Interviewer: What is the target, and where does the binder sit?

Designer: It is a phage tail protein from the Citrobacter freundii complex, possibly a single domain. A 75-residue minibinder pairs its first strand with the target's last, and lays a helix against neighbouring loops. All structures and binding outcomes here are computed, not measured.

Interviewer: The target sequence is: MAGPSTINSNLFKGALLQYYYERRADSEIGGKQFKLAKAAFGTSSLVTQNATSGGGWRISDIPPDFKLGNLNNKFATVNLTLSTTGSTINVTANLTDQDLADSSPHDFNTLVLLDSDDQACAVLCCQQDTLFKGKSFTAYMTIEQKVI

The starting binder is: QRIEERFTVIMRTNSRSPMAERFERALERLEEEDDDDDEYITYSFRRFGGDDDDDDDDEYEFTYTRTIRRRIDDQ

Predicted structure:
Amino acid sequence: MAGPSTINSNLFKGALLQYYYERRADSEIGGKQFKLAKAAFGTSSLVTQNATSGGGWRISDIPPDFKLGNLNNKFATVNLTLSTTGSTINVTANLTDQDLADSSPHDFNTLVLLDSDDQACAVLCCQQDTLFKGKSFTAYMTIEQKVI
Amino acid sequence: QRIEERFTVIMRTNSRSPMAERFERALERLEEEDDDDDEYITYSFRRFGGDDDDDDDDEYEFTYTRTIRRRIDDQ
């Protein structure tokens, strides 16, 4: 029996991945420069349709070792806009019509942040939607850690 | 003393889609998440944009914030 949970707390999930933390640490001691660079758009098996019609989409927990290869049907990649405000990292992925190769509708439920080596740093999963030319879409992320 | 890790994701789109409809309905059922001592998750939904002229200029915003607080016990 499907209950109300099909619409509830699985609306959207985001996670920073193990690779992100490892690269930050390595960069802090003089390793290869770590730089967020791009966002890739597609779908993943983490987001599955509920059995009942109109029941929405279930979003599984994002595994810390998620890789770009787990992103299916990648249909767009955009360059990121980055800034900092104090200790907060601000990230913007703005999808425009020119980032879409054609006018076909594209299923979308998963966005992956990539560094300059095309390795997955963060994943965003949402209820499945469709993106196409003429439909705007922007994702903003902020990352902050502080002692309180 | 605590460390707070905050990760916020905001998505904006100019289309009222099945995602927006599901999000809006789900929020009508959700109250604020429990204040579990270590973790908070909040969601929000906003509709805004050009009502006064026309039609299809509306924008939709979906916010997800995950905040984790951990004790640094050094007393």
């Amino acid at each position: 029996m499907a209950g109300p949970s099909t619409i509830n707390s699985n609306l959207f999930k985001g996670a920073l991945l193990q690779y992100y933390y490892e690269r930050r640490a390595d960069s802090e001691i003089g390793g290869k420069q770590f730089k967020l660079a791009k966002a890739a758009f597609g779908t993943s098996s983490l987001v599955t349709q509920n059995a009942t019609s109109g029941g929405g989409w279930r979003i599984s927990d994002i595994p810390p070792d998620f890789k770009l290869g787990n992103l299916n049907n990648k249909f767009a990649t955009v360059n990121l806009t980055l800034s900092t405000t104090g200790s907060t990292i601000n990230v913007t992925a703005n999808l425009t019509d020119q980032d879409l190769a054609d006018s076909s509708p594209h299923d979308f439920n998963t966005l992956v942040l990539l560094d300059s080596d095309d390795q997955a740093c963060a994943v965003l999963c949402c209820q499945q939607d469709t993106l196409f030319k003429g439909k705007s879409f922007t994702a903003y992320m902020t990352i902050e850690q502080k002692v309180i | 003393q605590r460390i707070e890790e905050r990760f916020t994701v905001i998505m904006r789109t100019n289309s009222r889609s099945p995602m927006a409809e599901r999000f809006e309905r789900a929020l009508e059922r959700l109250e604020e998440e429990d204040d579990d001592d270590d973790e908070y998750i909040t969601y929000s939904f906003r509709r805004f944009g050009g009502d006064d002229d026309d039609d299809d200029d509306d924008e939709y915003e979906f916010t997800y914030t995950r905040t984790i607080r951990r004790r640094i016990d050094d007393q």

The first mutant puts aspartate in place of Glu5, isoleucine in place of Met11 and glutamate in place of Asp35. What do those binder positions touch?

Designer: On the first strand, Glu5 hydrogen-bonds to target Tyr21 and Gln145, and Met11 meets target Phe12, Cys126 and Phe137. Asp35 has no lasting contact. The mutant ranks better and becomes the running best. Asp5 keeps Gln145, while Ile11 trades Cys126 for target Leu124 and Ala139. Its branched side chain may suit this hydrophobic patch, though no replacement is isolated.

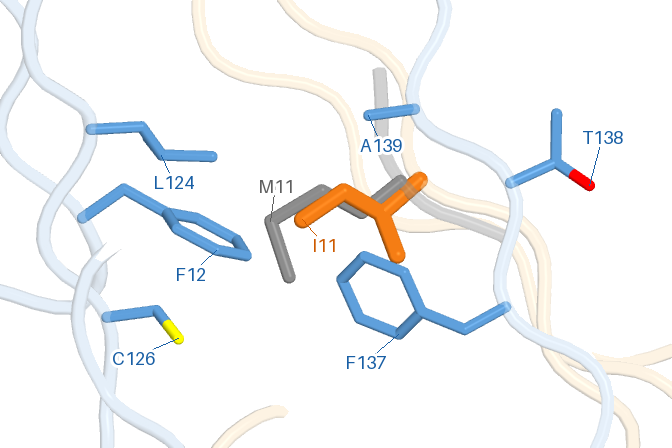
Isoleucine (orange) in place of Met11 (gray), with target Phe12, Leu124, Phe137 and Ala139 in blue. Dashes in these pictures mark polar contacts in a single prediction; the text goes by what most predictions agree on, which may be fewer bonds.

Interviewer: What about glutamine in place of Ser15 and aspartate in place of Pro18?

Designer: Loop residue Ser15 hydrogen-bonds to target Lys135, and Pro18, in the helix, grazes target Asp129. Computed binding goes down. Gln15 rests against target Phe132 and Lys135 without that bond, and Asp18 puts one acid near another; either could be costly.

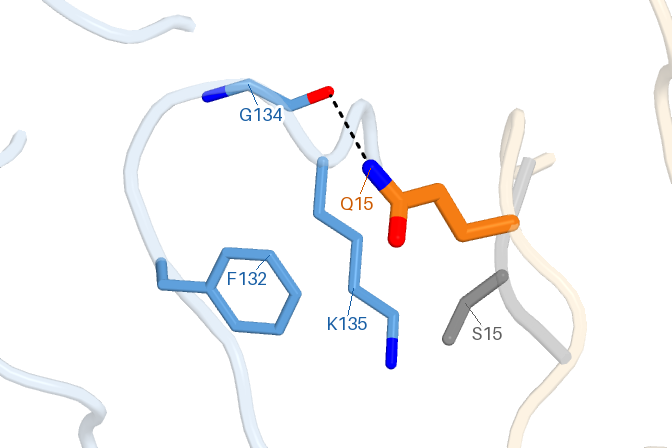
Glutamine in place of Ser15, beside target Phe132 and Lys135.

Interviewer: And glutamate in place of Asp5, threonine in place of Val9 and methionine in place of Ile10?

Designer: Asp5 bonds to target Gln145, Val9 touches target Leu124 and Met141, and Ile10 pairs with target Tyr140. This ranks worse. Glu5 switches to target Tyr21, while the others keep their partners. Threonine's hydroxyl may be poorly accommodated between hydrophobic side chains.

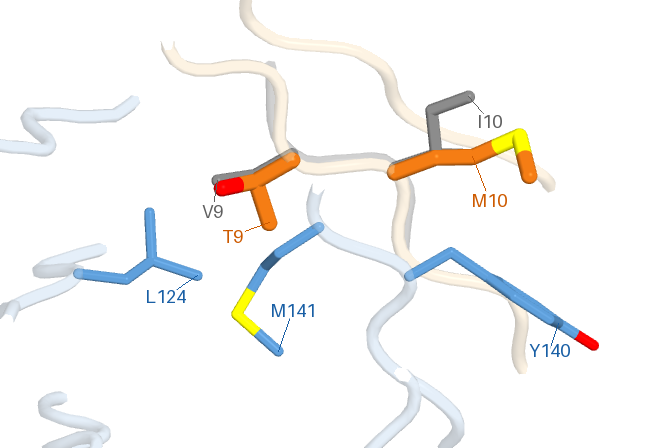
Threonine in place of Val9 and methionine in place of Ile10, with target Leu124, Tyr140 and Met141.

Interviewer: Aspartate in place of Phe7, with tryptophan in place of Arg29?

Designer: Phe7 covers target Gly14, Ala15, Met141 and Ile143; helix residue Arg29 has no regular partner. The pair is predicted to impair binding greatly. No reliable complex emerges, but putting a charge on that nonpolar surface is a plausible cause.

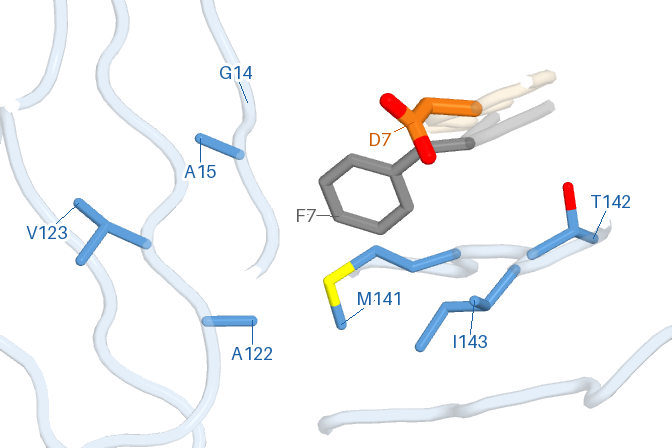
Aspartate in place of Phe7, with target Gly14, Ala15, Met141 and Ile143.

Interviewer: How about glutamate in place of Arg2 and phenylalanine in place of Tyr43?

Designer: Arg2 pairs with target Ile148. Tyr43, on the third strand, touches target Leu11 and Phe12 and hydrogen-bonds to the latter's backbone. The mutant ranks worse. Glu2 keeps its contacts, but Phe43 loses the hydrogen bond, suggesting that the hydroxyl matters.

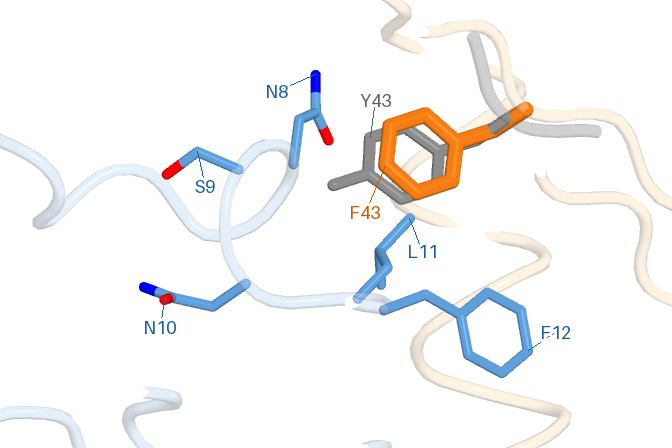
Phenylalanine in place of Tyr43, near target Leu11 and Phe12.

Interviewer: Take glutamine in place of Ser15, phenylalanine in place of Arg16, aspartate in place of Pro18 and glutamate in place of Asp36.

Designer: Ser15 bonds to target Lys135 and Pro18 skims target Asp129; the other two make no stable contact. Computed binding goes up, giving a new running best. Gln15 bonds to the backbone of target Phe132 and Ser136, and Phe16 settles among target Phe108, Asp129, Thr130, Leu131 and Phe137. Since Gln15 and Asp18 ranked worse as a pair and Glu36 stays unengaged, burying this ring probably explains the gain.

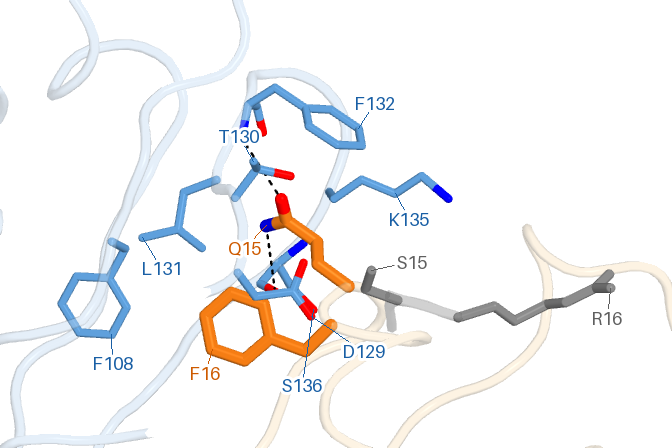
Glutamine in place of Ser15 and phenylalanine in place of Arg16, with target Phe108, Leu131 and Phe132.

Interviewer: Then alanine in place of Ile3, threonine in place of Ile11, alanine in place of Phe16 and asparagine in place of Asp18?

Designer: Ile3 touches target Gln145, Ile11 meets target Phe12 and Phe137, Phe16 fills its pocket, and Asp18 lies near target Asp129. This ranks far worse. Ala16 loses all the ring's contacts, Thr11 loses Phe12, Ala3 hardly reaches the target and Asn18 has no partner. Reduced hydrophobic burial likely outweighs any relief from charge repulsion.

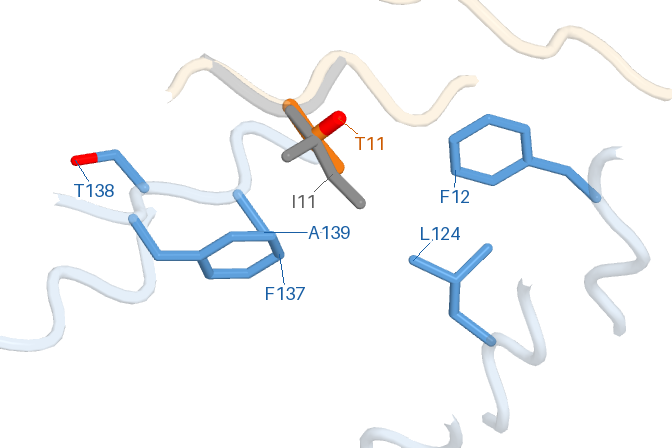
Threonine in place of Ile11, with target Phe12, Phe137 and Ala139.

Interviewer: What happens with isoleucine in place of Arg2 and phenylalanine in place of Met19?

Designer: Arg2 pairs with target Ile148, and Met19, in the helix, lies against target Phe12, Cys126 and Gln127. The combination is predicted to improve binding and is carried forward. Ile2 keeps the pairing. Phe19 contacts target Leu11, Phe12, Gln127 and Asp129, while binder Arg22 gains hydrogen bonds to target Gln127 and the Gln128 backbone. The ring may seat the helix better.

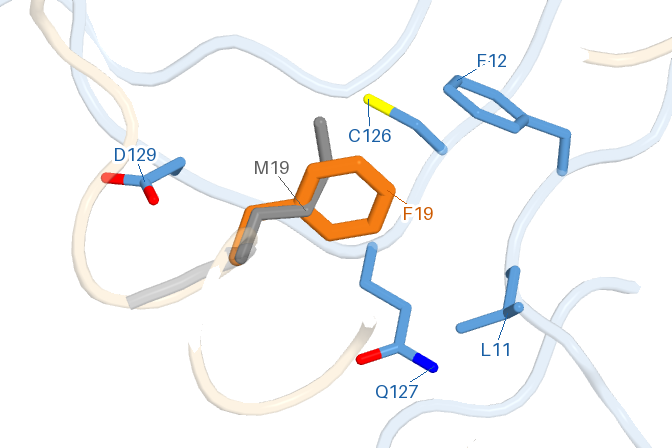
Phenylalanine in place of Met19, with target Leu11, Phe12, Gln127 and Asp129.

Interviewer: Serine in place of Gln15, and glutamate in place of Asp18?

Designer: Gln15 touches target Leu131 and Lys135 and bonds to the Phe132 and Ser136 backbone; Asp18 neighbours target Asp129. Computed binding goes down. Ser15 loses Leu131 and bonds to the target's Thr130 backbone instead. Glu18 gains a bond from its backbone to Asp129 but retains the like charge. Either the shorter loop side chain or the longer acid might be responsible.

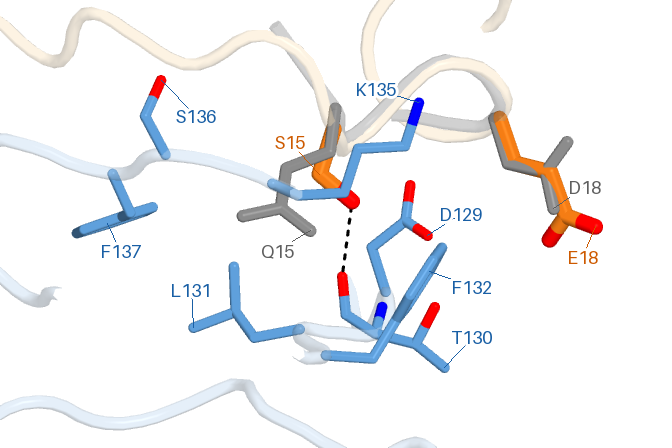
Serine in place of Gln15 and glutamate in place of Asp18, with target Asp129, Thr130 and Lys135.

Interviewer: Consider tyrosine in place of Ile3, aspartate in place of Glu4, arginine in place of Asp5 and isoleucine in place of Phe23.

Designer: Ile3 and Asp5 contact target Gln145, Glu4 forms a salt bridge with target Lys146, and helix residue Phe23 covers target Leu11 and Phe12. The mutant ranks far worse. Tyr3 adds target Val147 and Arg5 reaches target Tyr21, but the salt bridge, the Gln145 hydrogen bond and binder Arg22's bonds disappear, and Ile23 misses Phe12. These losses probably add up.

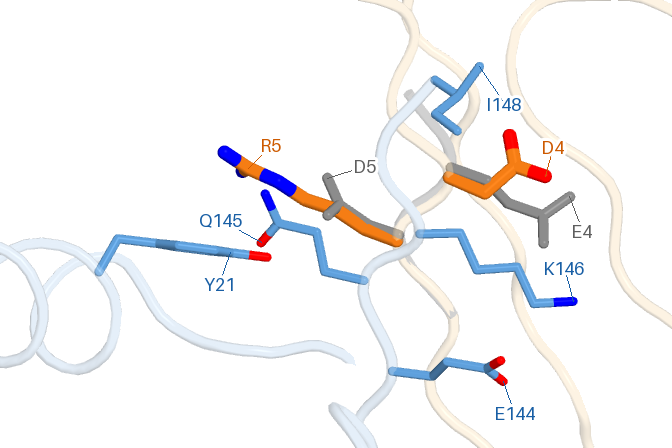
Aspartate in place of Glu4 and arginine in place of Asp5, with target Tyr21, Gln145 and Lys146.

Interviewer: And lysine in place of Arg6, aspartate in place of Glu39 and glutamate in place of Tyr43?

Designer: Arg6 pairs with target Glu144 near the like-charged Lys146, Glu39 is unengaged, and Tyr43 touches target Leu11 and Phe12. These replacements are predicted to impair binding. Lys6 keeps the pairing. Glu43 still bonds to Phe12's backbone and adds target Ser9, but loses Leu11, so tyrosine's ring may matter too.

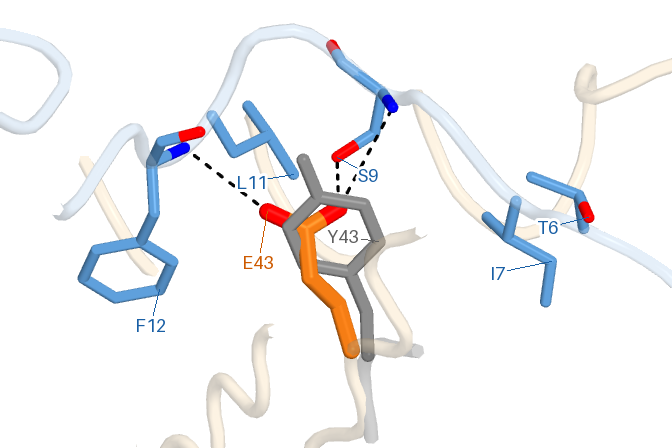
Glutamate in place of Tyr43, with target Ser9, Leu11 and Phe12.

Interviewer: What of tyrosine in place of Phe19, arginine in place of both Leu27 and Asp34, and glutamate in place of Tyr64?

Designer: Phe19 meets target Leu11, Phe12, Gln127 and Asp129, Leu27 brushes Leu11, and Asp34 lacks a partner. Tyr64, on the fourth strand, lies along target Phe12, Lys13 and Gly14. Computed binding goes down sharply, leaving no trustworthy arrangement to inspect. Added polarity around Phe12 may be to blame, but the causes cannot be separated.

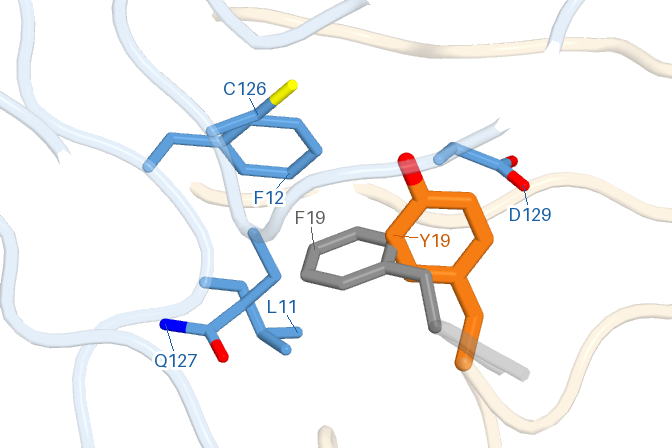
Tyrosine in place of Phe19, with target Leu11, Phe12 and Gln127.

Interviewer: Methionine in place of Glu4, tyrosine in place of Phe7 and leucine in place of Glu35?

Designer: Glu4 bridges to target Lys146, Phe7 sits on target Gly14, Met141 and Ile143, and Glu35 has no lasting contact. This ranks far worse, again without a dependable complex. Methionine cannot form the salt bridge, and tyrosine's hydroxyl may not fit Phe7's site.

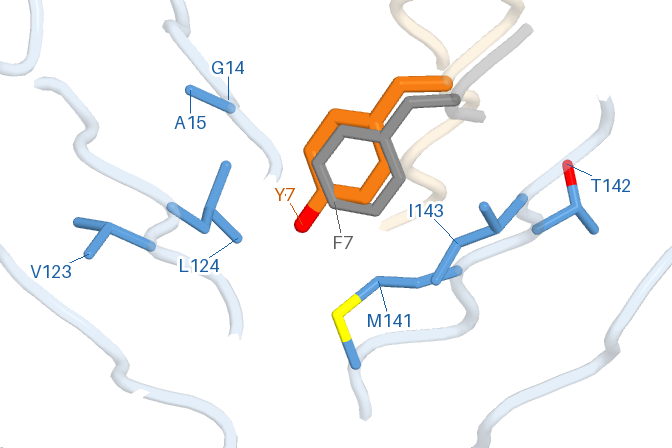
Tyrosine in place of Phe7, with target Gly14, Met141 and Ile143.

Interviewer: How do alanine in place of Gln15 and glutamate in place of Gly49 fare?

Designer: Gln15 bonds to target Phe132 and Ser136, while loop residue Gly49 is unengaged. Computed binding is about unchanged, so the running best stays. Ala15 keeps only target Lys135, suggesting that glutamine's bonds are dispensable and that losing them does not explain the serine mutant.

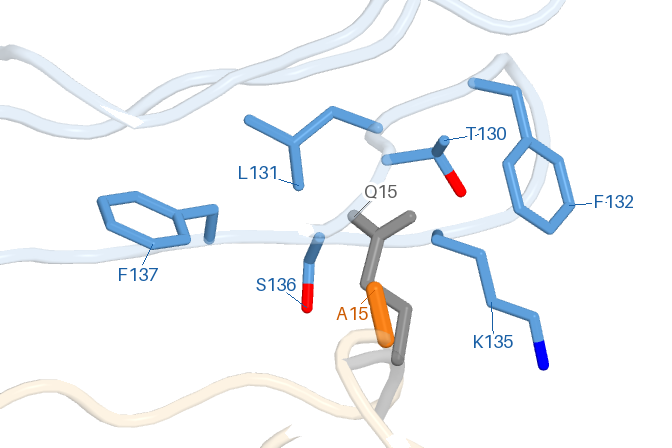
Alanine in place of Gln15, with target Phe132, Lys135 and Ser136.

Interviewer: Glycine in place of Leu30, with alanine in place of Asp34?

Designer: Leu30, in a loop, just grazes target Thr6; Asp34, on the second strand, has no regular partner. The mutant ranks better and becomes the running best. Neither new residue engages the target, although binder Phe16 gains target Cys126 and binder Tyr64 gains target Leu124. Local contacts don't explain this; the binder may settle differently.

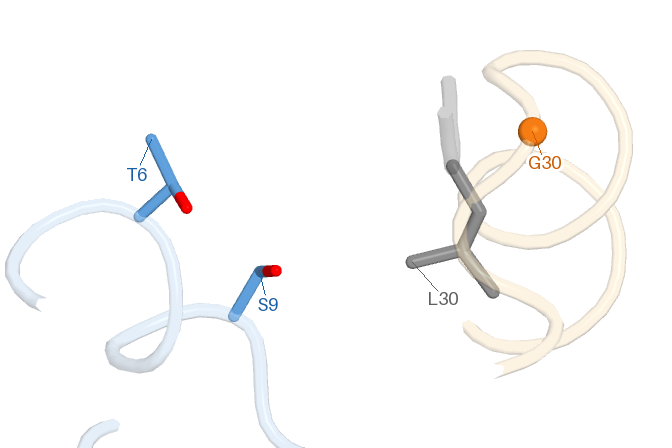
Glycine in place of Leu30, near target Thr6 and Ser9.

Interviewer: And glutamate in place of Gly49, with glycine in place of Asp52?

Designer: Neither loop residue holds a target contact. The mutant ranks about the same and is not kept. The new residues make none either, which probably explains the indifference.

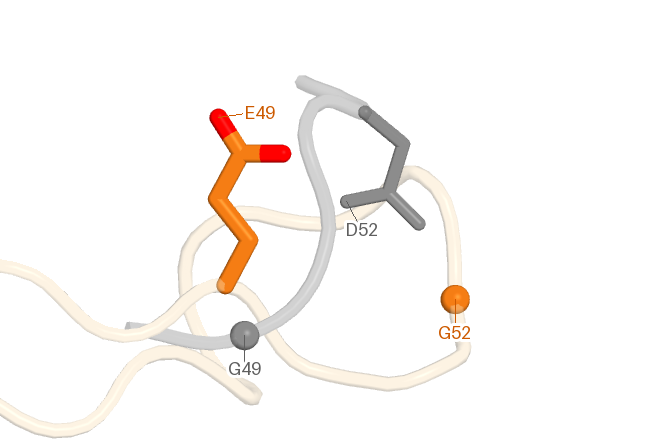
Glutamate in place of Gly49 and glycine in place of Asp52, with no target residue close enough to show.

Interviewer: Which design is best overall?

Designer: The one carrying Ile2, Asp5, Ile11, Gln15, Phe16, Asp18, Phe19, Gly30, Ala34, Glu35 and Glu36. It ranks far better than the start, with a confidently predicted interface.

Its sequence is: QIIEDRFTVIIRTNQFSDFAERFERALERGEEEAEEDDEYITYSFRRFGGDDDDDDDDEYEFTYTRTIRRRIDDQ

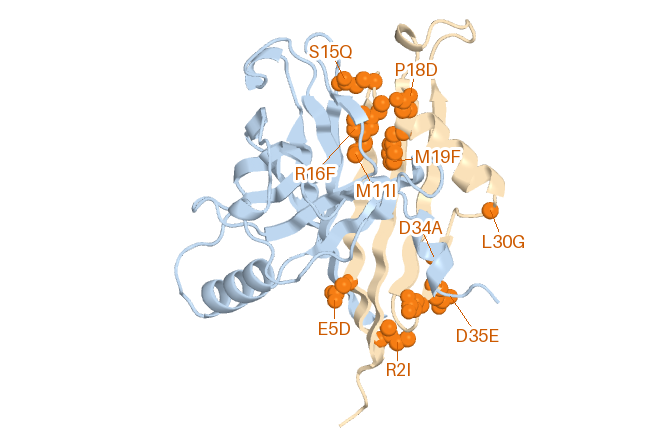
The final complex, with the target pale blue, the binder pale orange and side chains that differ from the start as orange spheres.

Interviewer: So what does this target want from a binder?

Designer: The predictions favor a strand paired through its backbone with target Thr138 to Ile148, carrying hydrophobic Phe7, Val9 and Ile11, with Glu4 reaching target Lys146. They favor aromatic rings beyond it: binder Phe16 against target Phe108, Leu131 and Phe137, and binder Phe19, Phe23, Tyr43 and Tyr64 around target Phe12, with both tyrosines also bonding to the target backbone. Binder position 15 accepts alanine, and 49 and 52 appear tolerant.

They disfavor polar replacements at binder positions 7, 9, 11 and 19, smaller side chains at 16 and 23, and acids at 43 and 64. Because the replacements come in groups, each of these preferences remains an inference.